# A nanobody against an IRG-type G domain protein

The target is an IRG-type G domain-containing protein from Galeoidea.

Target sequence: MGSWTSSTKADSVCVAVIGPPAAGKSSLINALLGNENQKPVQNPPTKFTHPKYPNVTIWEFHSVCSMGSDMNQYDLLIIVSSVDRFAADSVRLAKECQAKGKACYFVRTKIDSDVQKFQATITSIRQLDRFLEEIASSCSDSLAQEDVQSSSIFLVCNTNTESYNFPLFRDTIEEKIRELNKYGWIWSPILYLCVCIVSHGDHFENHVKFFRAGVSDC

Starting nanobody, numbered sequentially rather than by an antibody scheme: QVQLQESGGGLVQAGGSLRLSCAASGRTSNPKLMGWFRQAPGKEREFVAAISKTGIYKKYVDSVKGRFTISRDNSKNTVYLEMNSLKPEDTAVYYCGAGRDFSDDVDDPELYDYWGQGTQVTVSS

In silico complex, binder last:
């Protein structure tokens, strides 16, 4: 058994998480990955490895400036803010990513602090839903001022992963990662080796039938 | 005006799974209330599940709790109903509805201003 079953760099999925200091980026990533007891990271850029998908990496950045010049290396962008306005340079980057067909999500953290501040006036599910909707609309209006139309704003509390939009955010990101990761197995070293062997000796036996999936050959 | 298009229905054996989708189009913007109802032959339209625009608040009829999950993706203007552990009594035409507000009364079809054409779900024993 060789190292042929290892993932390759061609199969890599890179996620960028961007937001100002204290926006909750590290806690969001740790809550998403189930790493609640990880030690504080020192300075971005910081790399996290997905515990389930070894070819998936998540990078934490304080700003677009700290990401360097090559934005094409990231397959998925998560923009984080603890207030209803996202940083203008991050929104501009999101606009570029959307134009290239890359997934881009906006996360408003610390939503529990907003709810707690007004808990005396929020006494029903309808009032709470309207309050949260107003925050989401405020975020969307801020994006629209920068000509970004976004309908995916996740309101989260990183310390309560079963409340607000955190379950939806987790499911959305996991589904997107699975989607991106699905194509990484098409060029498995085992499948490549089978093709090479059959191509070399293709006139001998029924082993030619090892060719798969619409490849009729030689 | 909001137009709703359901998809994902079909024939499945008892215990099986299906995922329904409801794509919203027209005036755009995600409706504040999205819900699923179902109607078996000769019966009135029955509430199944509802979800708020933020996706934070959900309601289910008791008979589907633990088996069905409603979700939405506002970037795609789409609402989903994941149906697991399907039973013959789940057989119906499933309708997607859109309304104005999520509240405790979302099981009332009068809260929904727009409806899709429906998609057939048939669960065989």
């Amino acid at each position: 058994m060789g190292s042929w079953t290892s993932s390759t760099k061609a199969d890599s999925v890179c996620v960028a998480v961007i937001g100002p200091p204290a926006a909750g980026k590290s806690s969001l990533i740790n809550a998403l990955l189930g790493n609640e007891n990880q030690k504080p990271v020192q300075n971005p850029p910081t790399k996290f490895t997905h515990p389930k998908y070894p070819n998936v990496t998540i990078w934490e950045f304080h700003s677009v400036c700290s990401m360097g010049s090559d934005m094409n290396q990231y397959d998925l962008l998560i923009i984080v803010s603890s207030v209803d306005r996202f940083a203008a340079d991050s929104v501009r980057l999101a606009k570029e990513c959307q134009a290239k067909g890359k997934a881009c999500y906006f996360v408003r953290t610390k939503i529990d602090s907003d709810v707690q501040k007004f808990q005396a006036t929020i006494t029903s599910i309808r009032q709470l839903d309207r309050f949260l909707e107003e925050i989401a609309s405020s975020c969307s209006d801020s994006l629209a001022q920068e000509d970004v139309q976004s309908s995916s704003i996740f309101l989260v509390c990183n310390t309560n992963t079963e409340s607000y939009n955190f379950p939806l955010f987790r499911d959305t990101i996991e589904e997107k990662i699975r989607e991106l990761n699905k194509y990484g197995w098409i060029w498995s070293p085992i499948l490549y080796l089978c093709v090479c062997i059959v191509s070399h000796g293709d006139h001998f036996e029924n082993h030619v039938k090892f060719f798969r999936a619409g490849v009729s050959d030689c | 005006q909001v137009q709703l298009q359901e998809s994902g229905g079909g024939l499945v054996q008892a215990g099986g799974s299906l995922r329904l989708s409801c794509a919203a189009s027209g005036r755009t913007s995600n409706p504040k209330l999205m819900g699923w109802f179902r109607q078996a032959p000769g019966k009135e339209r029955e509430f199944v599940a509802a979800i708020s625009k933020t996706g934070i608040y959900k309601k289910y009829v008791d008979s589907v709790k633990g088996r069905f999950t409603i979700s939405r993706d506002n970037s795609k203007n789409t609402v989903y109903l994941e149906m697991n552990s399907l039973k013959p009594e789940d057989t119906a035409v499933y309708y997607c509805g859109a309304g104005r507000d999520f509240s405790d009364d979302v099981d009332d079809p009068e809260l929904y201003d727009y409806w899709g054409q429906g998609t057939q779900v048939t669960v065989s024993s």

Every structure and every effect on binding described here is predicted by computation, not measured.

## CDR2 and its neighboring loops

The first design carries the binder mutations N30L and I56M. N30, in CDR1, grazes target S151, while I56, in CDR2, rests against target L132, Y164 and N165. The design ranks far lower than the starting nanobody, which remains the parent sequence. It cannot be placed reliably on the target, so neither mutation can be singled out.

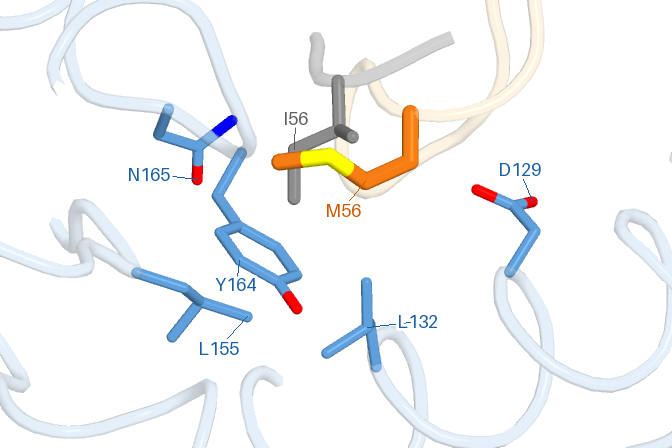
Binder I56M near target L132, Y164 and N165, with the old side chain gray, the new one orange and target residues blue. Throughout, dashed lines are the polar contacts of just the one model drawn; the text follows the consensus of the predictions, so the two can differ.

Next, T54A is paired with F102S. Binder T54 lies against target L132 and E133 and makes a backbone hydrogen bond to N165; F102, in CDR3, covers target I125. The pair is predicted to weaken binding greatly. No dependable complex emerges, perhaps because both smaller side chains give up packing surface.

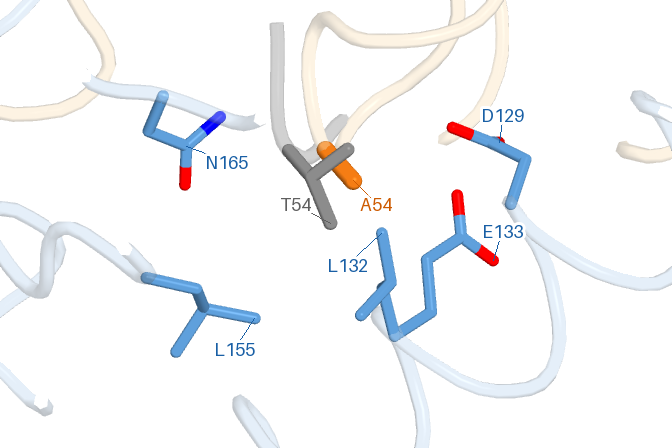
Binder T54A beside target L132, E133 and N165.

G55L and D105R alter a CDR2 glycine that brushes target N165 and a CDR3 aspartate with no lasting partner. This is a much poorer predicted binder. Its placement is uncertain, leaving added bulk and reversed charge as possible causes.

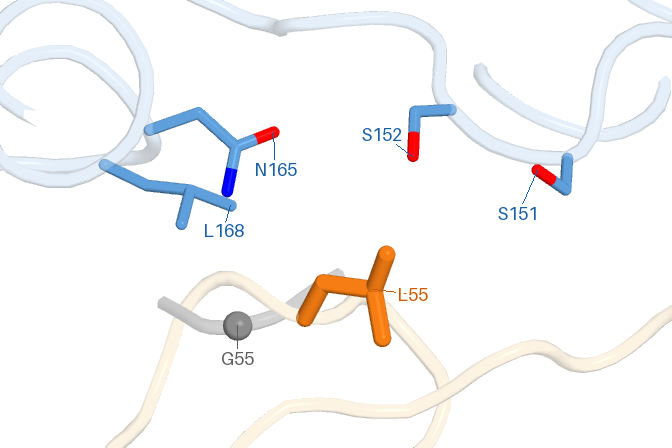
Binder G55L near target N165 and L168.

I56R replaces the isoleucine on target L132, Y164 and N165, while D104E lengthens a CDR3 residue that just reaches target I125. The combination is predicted to be severely damaging, with no clear binding mode. A charged group plausibly suits the largely nonpolar patch around binder position 56 poorly.

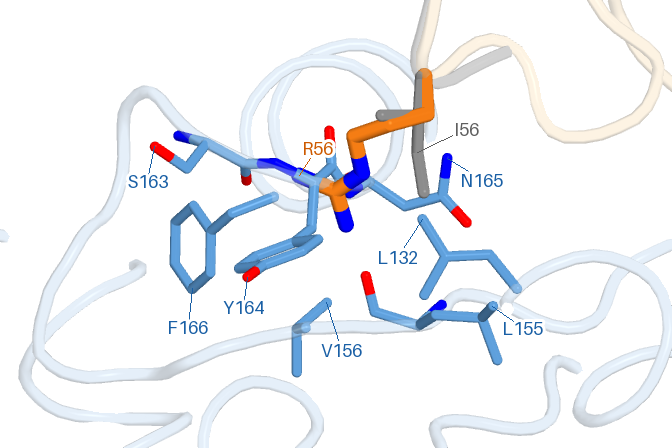
Binder I56R, overlaid on the parent pose, among target L132, L155, Y164 and N165.

S103R changes a CDR3 serine in marginal contact with target R126. The design ranks lower. Its geometry is unresolved, although repulsion between the two arginines is a reasonable guess.

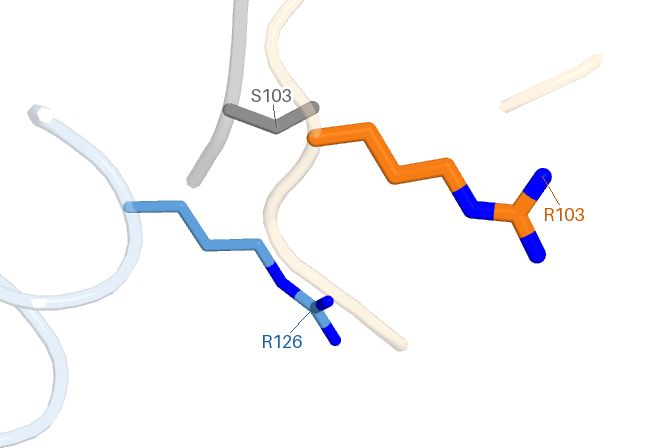
Binder S103R beside target R126.

Y57F comes together with F102S. Binder Y57, in CDR2, spreads across target I125, L128, D129 and L132 on a helix, sharing I125 with binder F102. The pair is predicted to be tolerated, with no real gain, and is not kept. F57 retains target I125 and D129, S102 hydrogen-bonds to D129, and binder K32 reaches target E133. These additions may offset the lost packing. Since F102S is acceptable here, suspicion for the earlier loss shifts toward T54A.

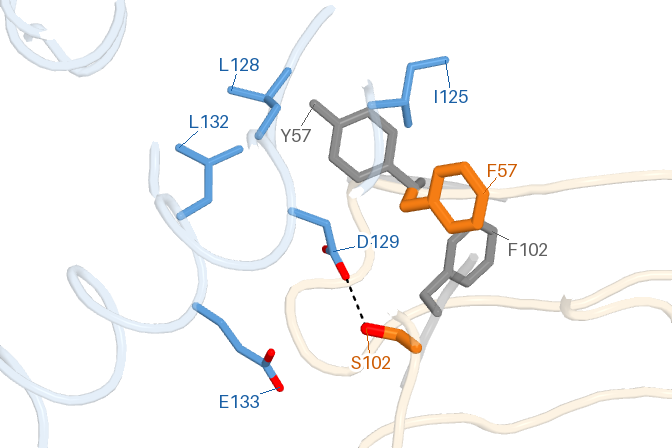
Binder Y57F and F102S along target I125, L128, D129 and L132.

T54R enlarges the threonine that meets target L132, E133 and N165. It is predicted to weaken binding, so the starting sequence is still the parent. No trustworthy contacts are available, but the site may prefer a compact, uncharged side chain.

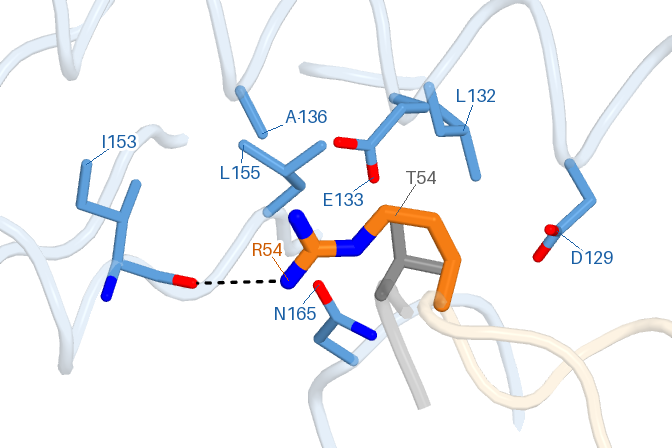
Binder T54R near target L132, E133, A136 and N165.

## The helix face from R126 to E133

K53R exchanges the CDR2 lysine that forms a salt bridge with target E133, and L111E replaces a CDR3 leucine with no steady contact. The result is a far better predicted binder and becomes the parent sequence. R53 keeps the packing and bridge with E133, E111 bridges to target R126, and binder S103 also settles against R126. Binder S52, T54 and N74 lose interactions with target D129, L132 and S151, respectively. Arginine's broad guanidinium group may engage the glutamate better, or the new charge pair may help; this design cannot separate the two.

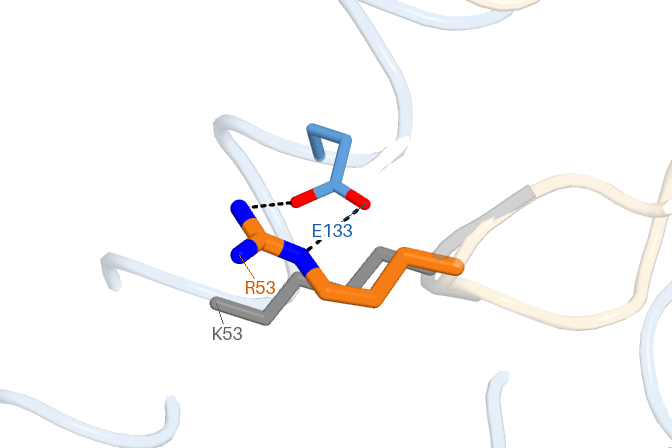
Binder K53R facing target E133.

I56N and Y57I change adjacent residues: I56 now touches target L132, L155, Y164 and N165, and Y57 still spans target I125, L128, D129 and L132. The design ranks far below its parent and has no well-defined pose. A polar asparagine in the nonpolar patch is a likely cause, though the branched isoleucine at 57 could contribute.

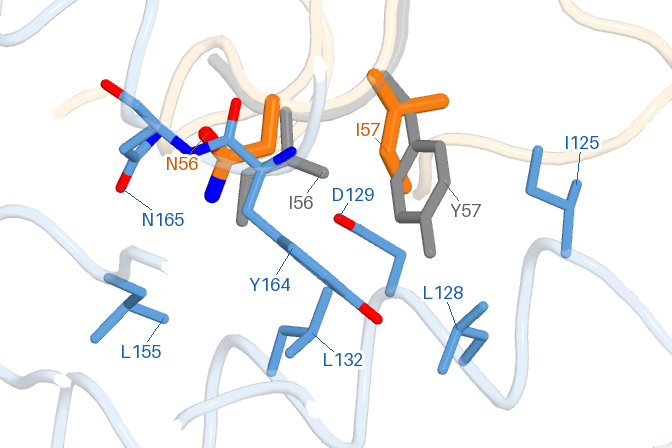
Binder I56N and Y57I, overlaid on the parent pose, near target L128, L132, L155 and Y164.

Y57L alone replaces the same ring on target I125, L128, D129 and L132. It is predicted to strengthen binding and is carried forward. Leucine keeps all these partners but I125, while binder K32, T54 and F102 gain packing against target E133, L132 and D129, respectively. The smaller side chain may let the surrounding loops sit closer.

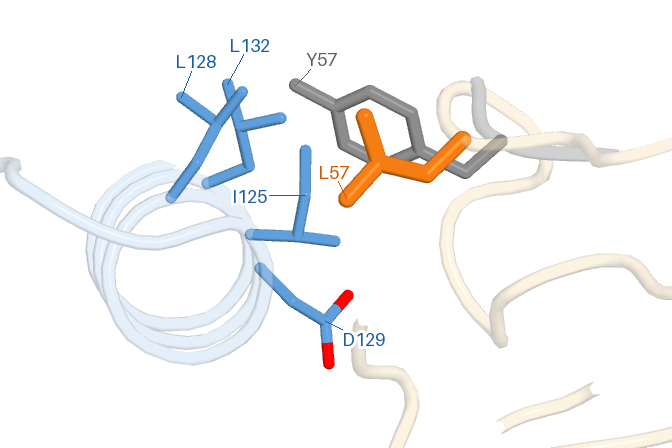
Binder Y57L against target I125, L128, D129 and L132.

S52E and F102M involve a CDR2 serine that skims target D129 and the phenylalanine now lying on target I125 and D129. Together they are predicted to be highly damaging. The complex is too uncertain to read, but a glutamate beside D129 would be expected to repel it.

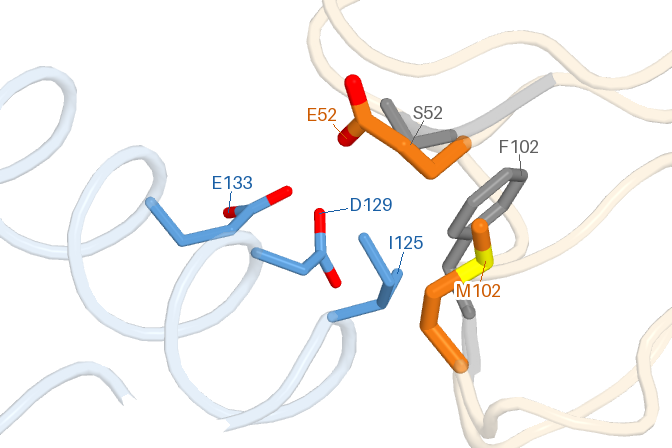
Binder S52E and F102M, overlaid on the parent pose, near target I125, D129 and E133.

S52D changes that serine again, while R53Y replaces the arginine bridged to target E133. Predicted binding is much weaker, and no reliable arrangement is found. Adding an acid and removing a base probably both disagree with the acidic target residues D129 and E133.

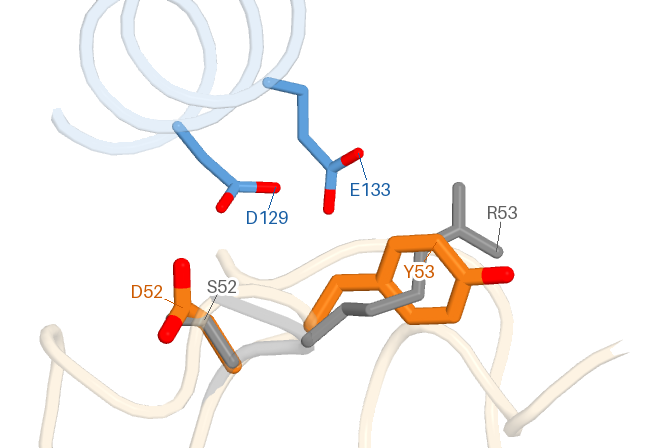
Binder S52D and R53Y, overlaid on the parent pose, facing target D129 and E133.

## Around D129, E133 and L168

K32R alters the CDR1 lysine resting on target E133, and G55Q the glycine at the edge of target N165. The pair is predicted to be advantageous, and both mutations enter the parent sequence. Q55 reaches target L168, while R32 stays on E133 despite the nearby positive charge of target R130. Binder F102 gains a backbone hydrogen bond to target D129, and the bridge from binder E111 to target R126 is regained. In exchange, binder L57 leaves target L128 and L132, and binder D101 approaches the like-charged D129. The wider footprint may explain the gain, but neither mutation is isolated.

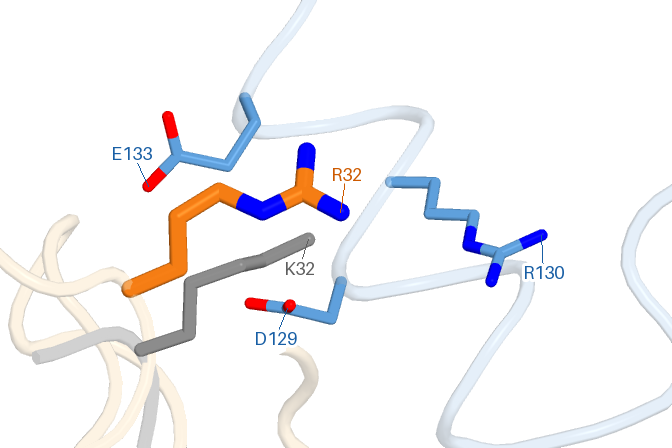
Binder K32R near target D129, R130 and E133.

S52V acts alone on the serine that lightly touches target D129. It ranks far lower. Valine presses against D129, while binder D101 loses packing on target R126 and binder F102 leaves target I125. Contacts gained by binder L57 with target L128 and by binder D104 with the target R126 backbone apparently do not compensate. A branched, nonpolar group probably crowds the aspartate and shields it from water.

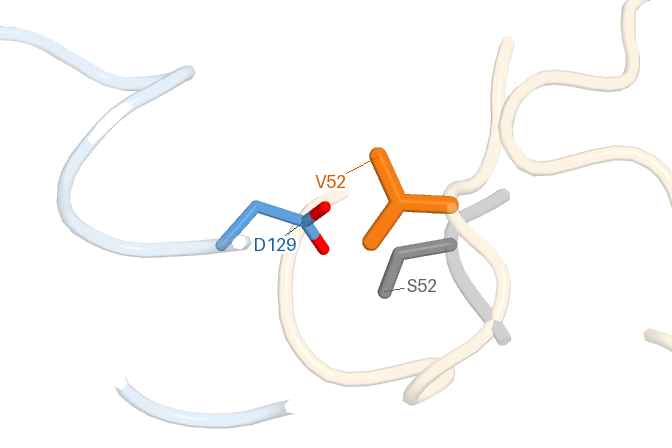
Binder S52V beside target D129.

T54K replaces the threonine on target L132, E133 and N165, and E111V the glutamate paired with target R126. This design is a poorer predicted binder. K54 keeps the backbone bond to N165 but trades L132 and E133 for target A136, L155 and a hydrogen bond to the I153 backbone. V111 finds no stable partner, and binder F102 loses its bond to target D129. As with T54R, a long cation may fit poorly, although E111V could share the cost.

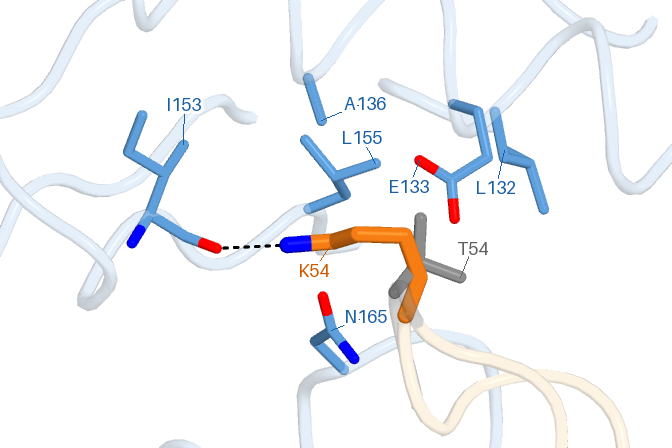
Binder T54K among target L132, E133, A136, I153 and L155.

## CDR3 and target R126

L57H and S103A change the leucine on target D129 and the serine that now touches and hydrogen-bonds to target R126. The design ranks about level with the parent sequence, which is retained. H57 hydrogen-bonds to D129 and reaches target L128; A103 keeps only the packing on R126, which gains a salt bridge from binder D105. Binder T54 loses target L132, and binder F102 its bond to D129, so gains and losses seem to cancel.

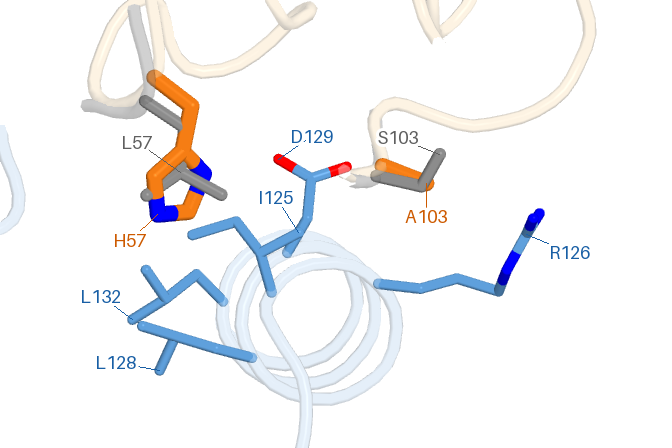
Binder L57H and S103A near target R126, L128 and D129.

E111L restores the original leucine in place of the glutamate bridged to target R126. The reversion is predicted to be neutral and is not adopted. L111 makes no persistent contact, so the bridge appears dispensable here. This points to K53R as the likelier source of the earlier large gain, although the background has since changed.

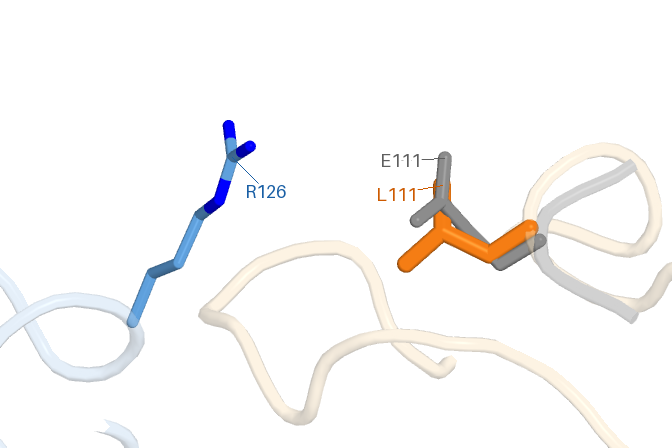
Binder E111L and target R126.

## The whole interface

The best design carries K32R, K53R, G55Q, Y57L and L111E. It ranks far higher than the starting nanobody, and its interface is modelled with confidence.

Final sequence: QVQLQESGGGLVQAGGSLRLSCAASGRTSNPRLMGWFRQAPGKEREFVAAISRTQILKKYVDSVKGRFTISRDNSKNTVYLEMNSLKPEDTAVYYCGAGRDFSDDVDDPEEYDYWGQGTQVTVSS

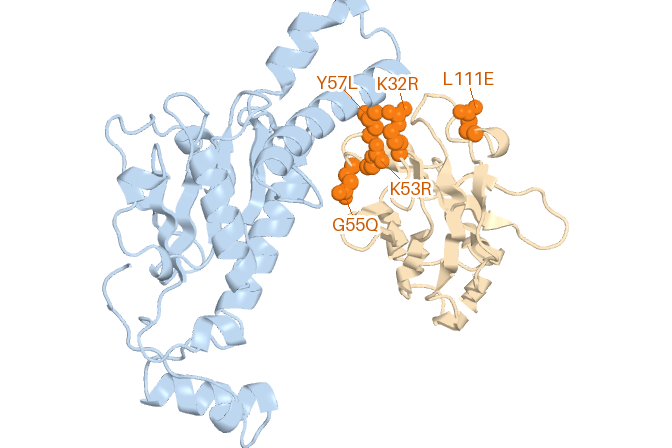
The final complex, with the target pale blue, the binder pale orange and side chains that differ from the start as orange spheres.

The predictions favor a binder whose CDR2 and CDR3 share the target helix from I125 to E133. In CDR2 they favor arginine at 53 for target E133, a small serine at 52 beside target D129, threonine at 54, and nonpolar isoleucine at 56 against target L132, L155 and Y164. Leucine is preferred to tyrosine at 57, where phenylalanine and histidine are tolerated in paired mutations. Binder R32 and Q55 are favored as a pair. In CDR3, D101 pairs with target R126 and R130 and F102 covers target I125 and D129, although that ring can be replaced in at least one setting and the acid at binder position 111 appears optional.

The clearest things to avoid in the binder are valine at 52, long cations at 54 and arginine at 103. Acids at 52 and replacements of I56 are also disfavored, though that evidence comes only from designs with a second mutation.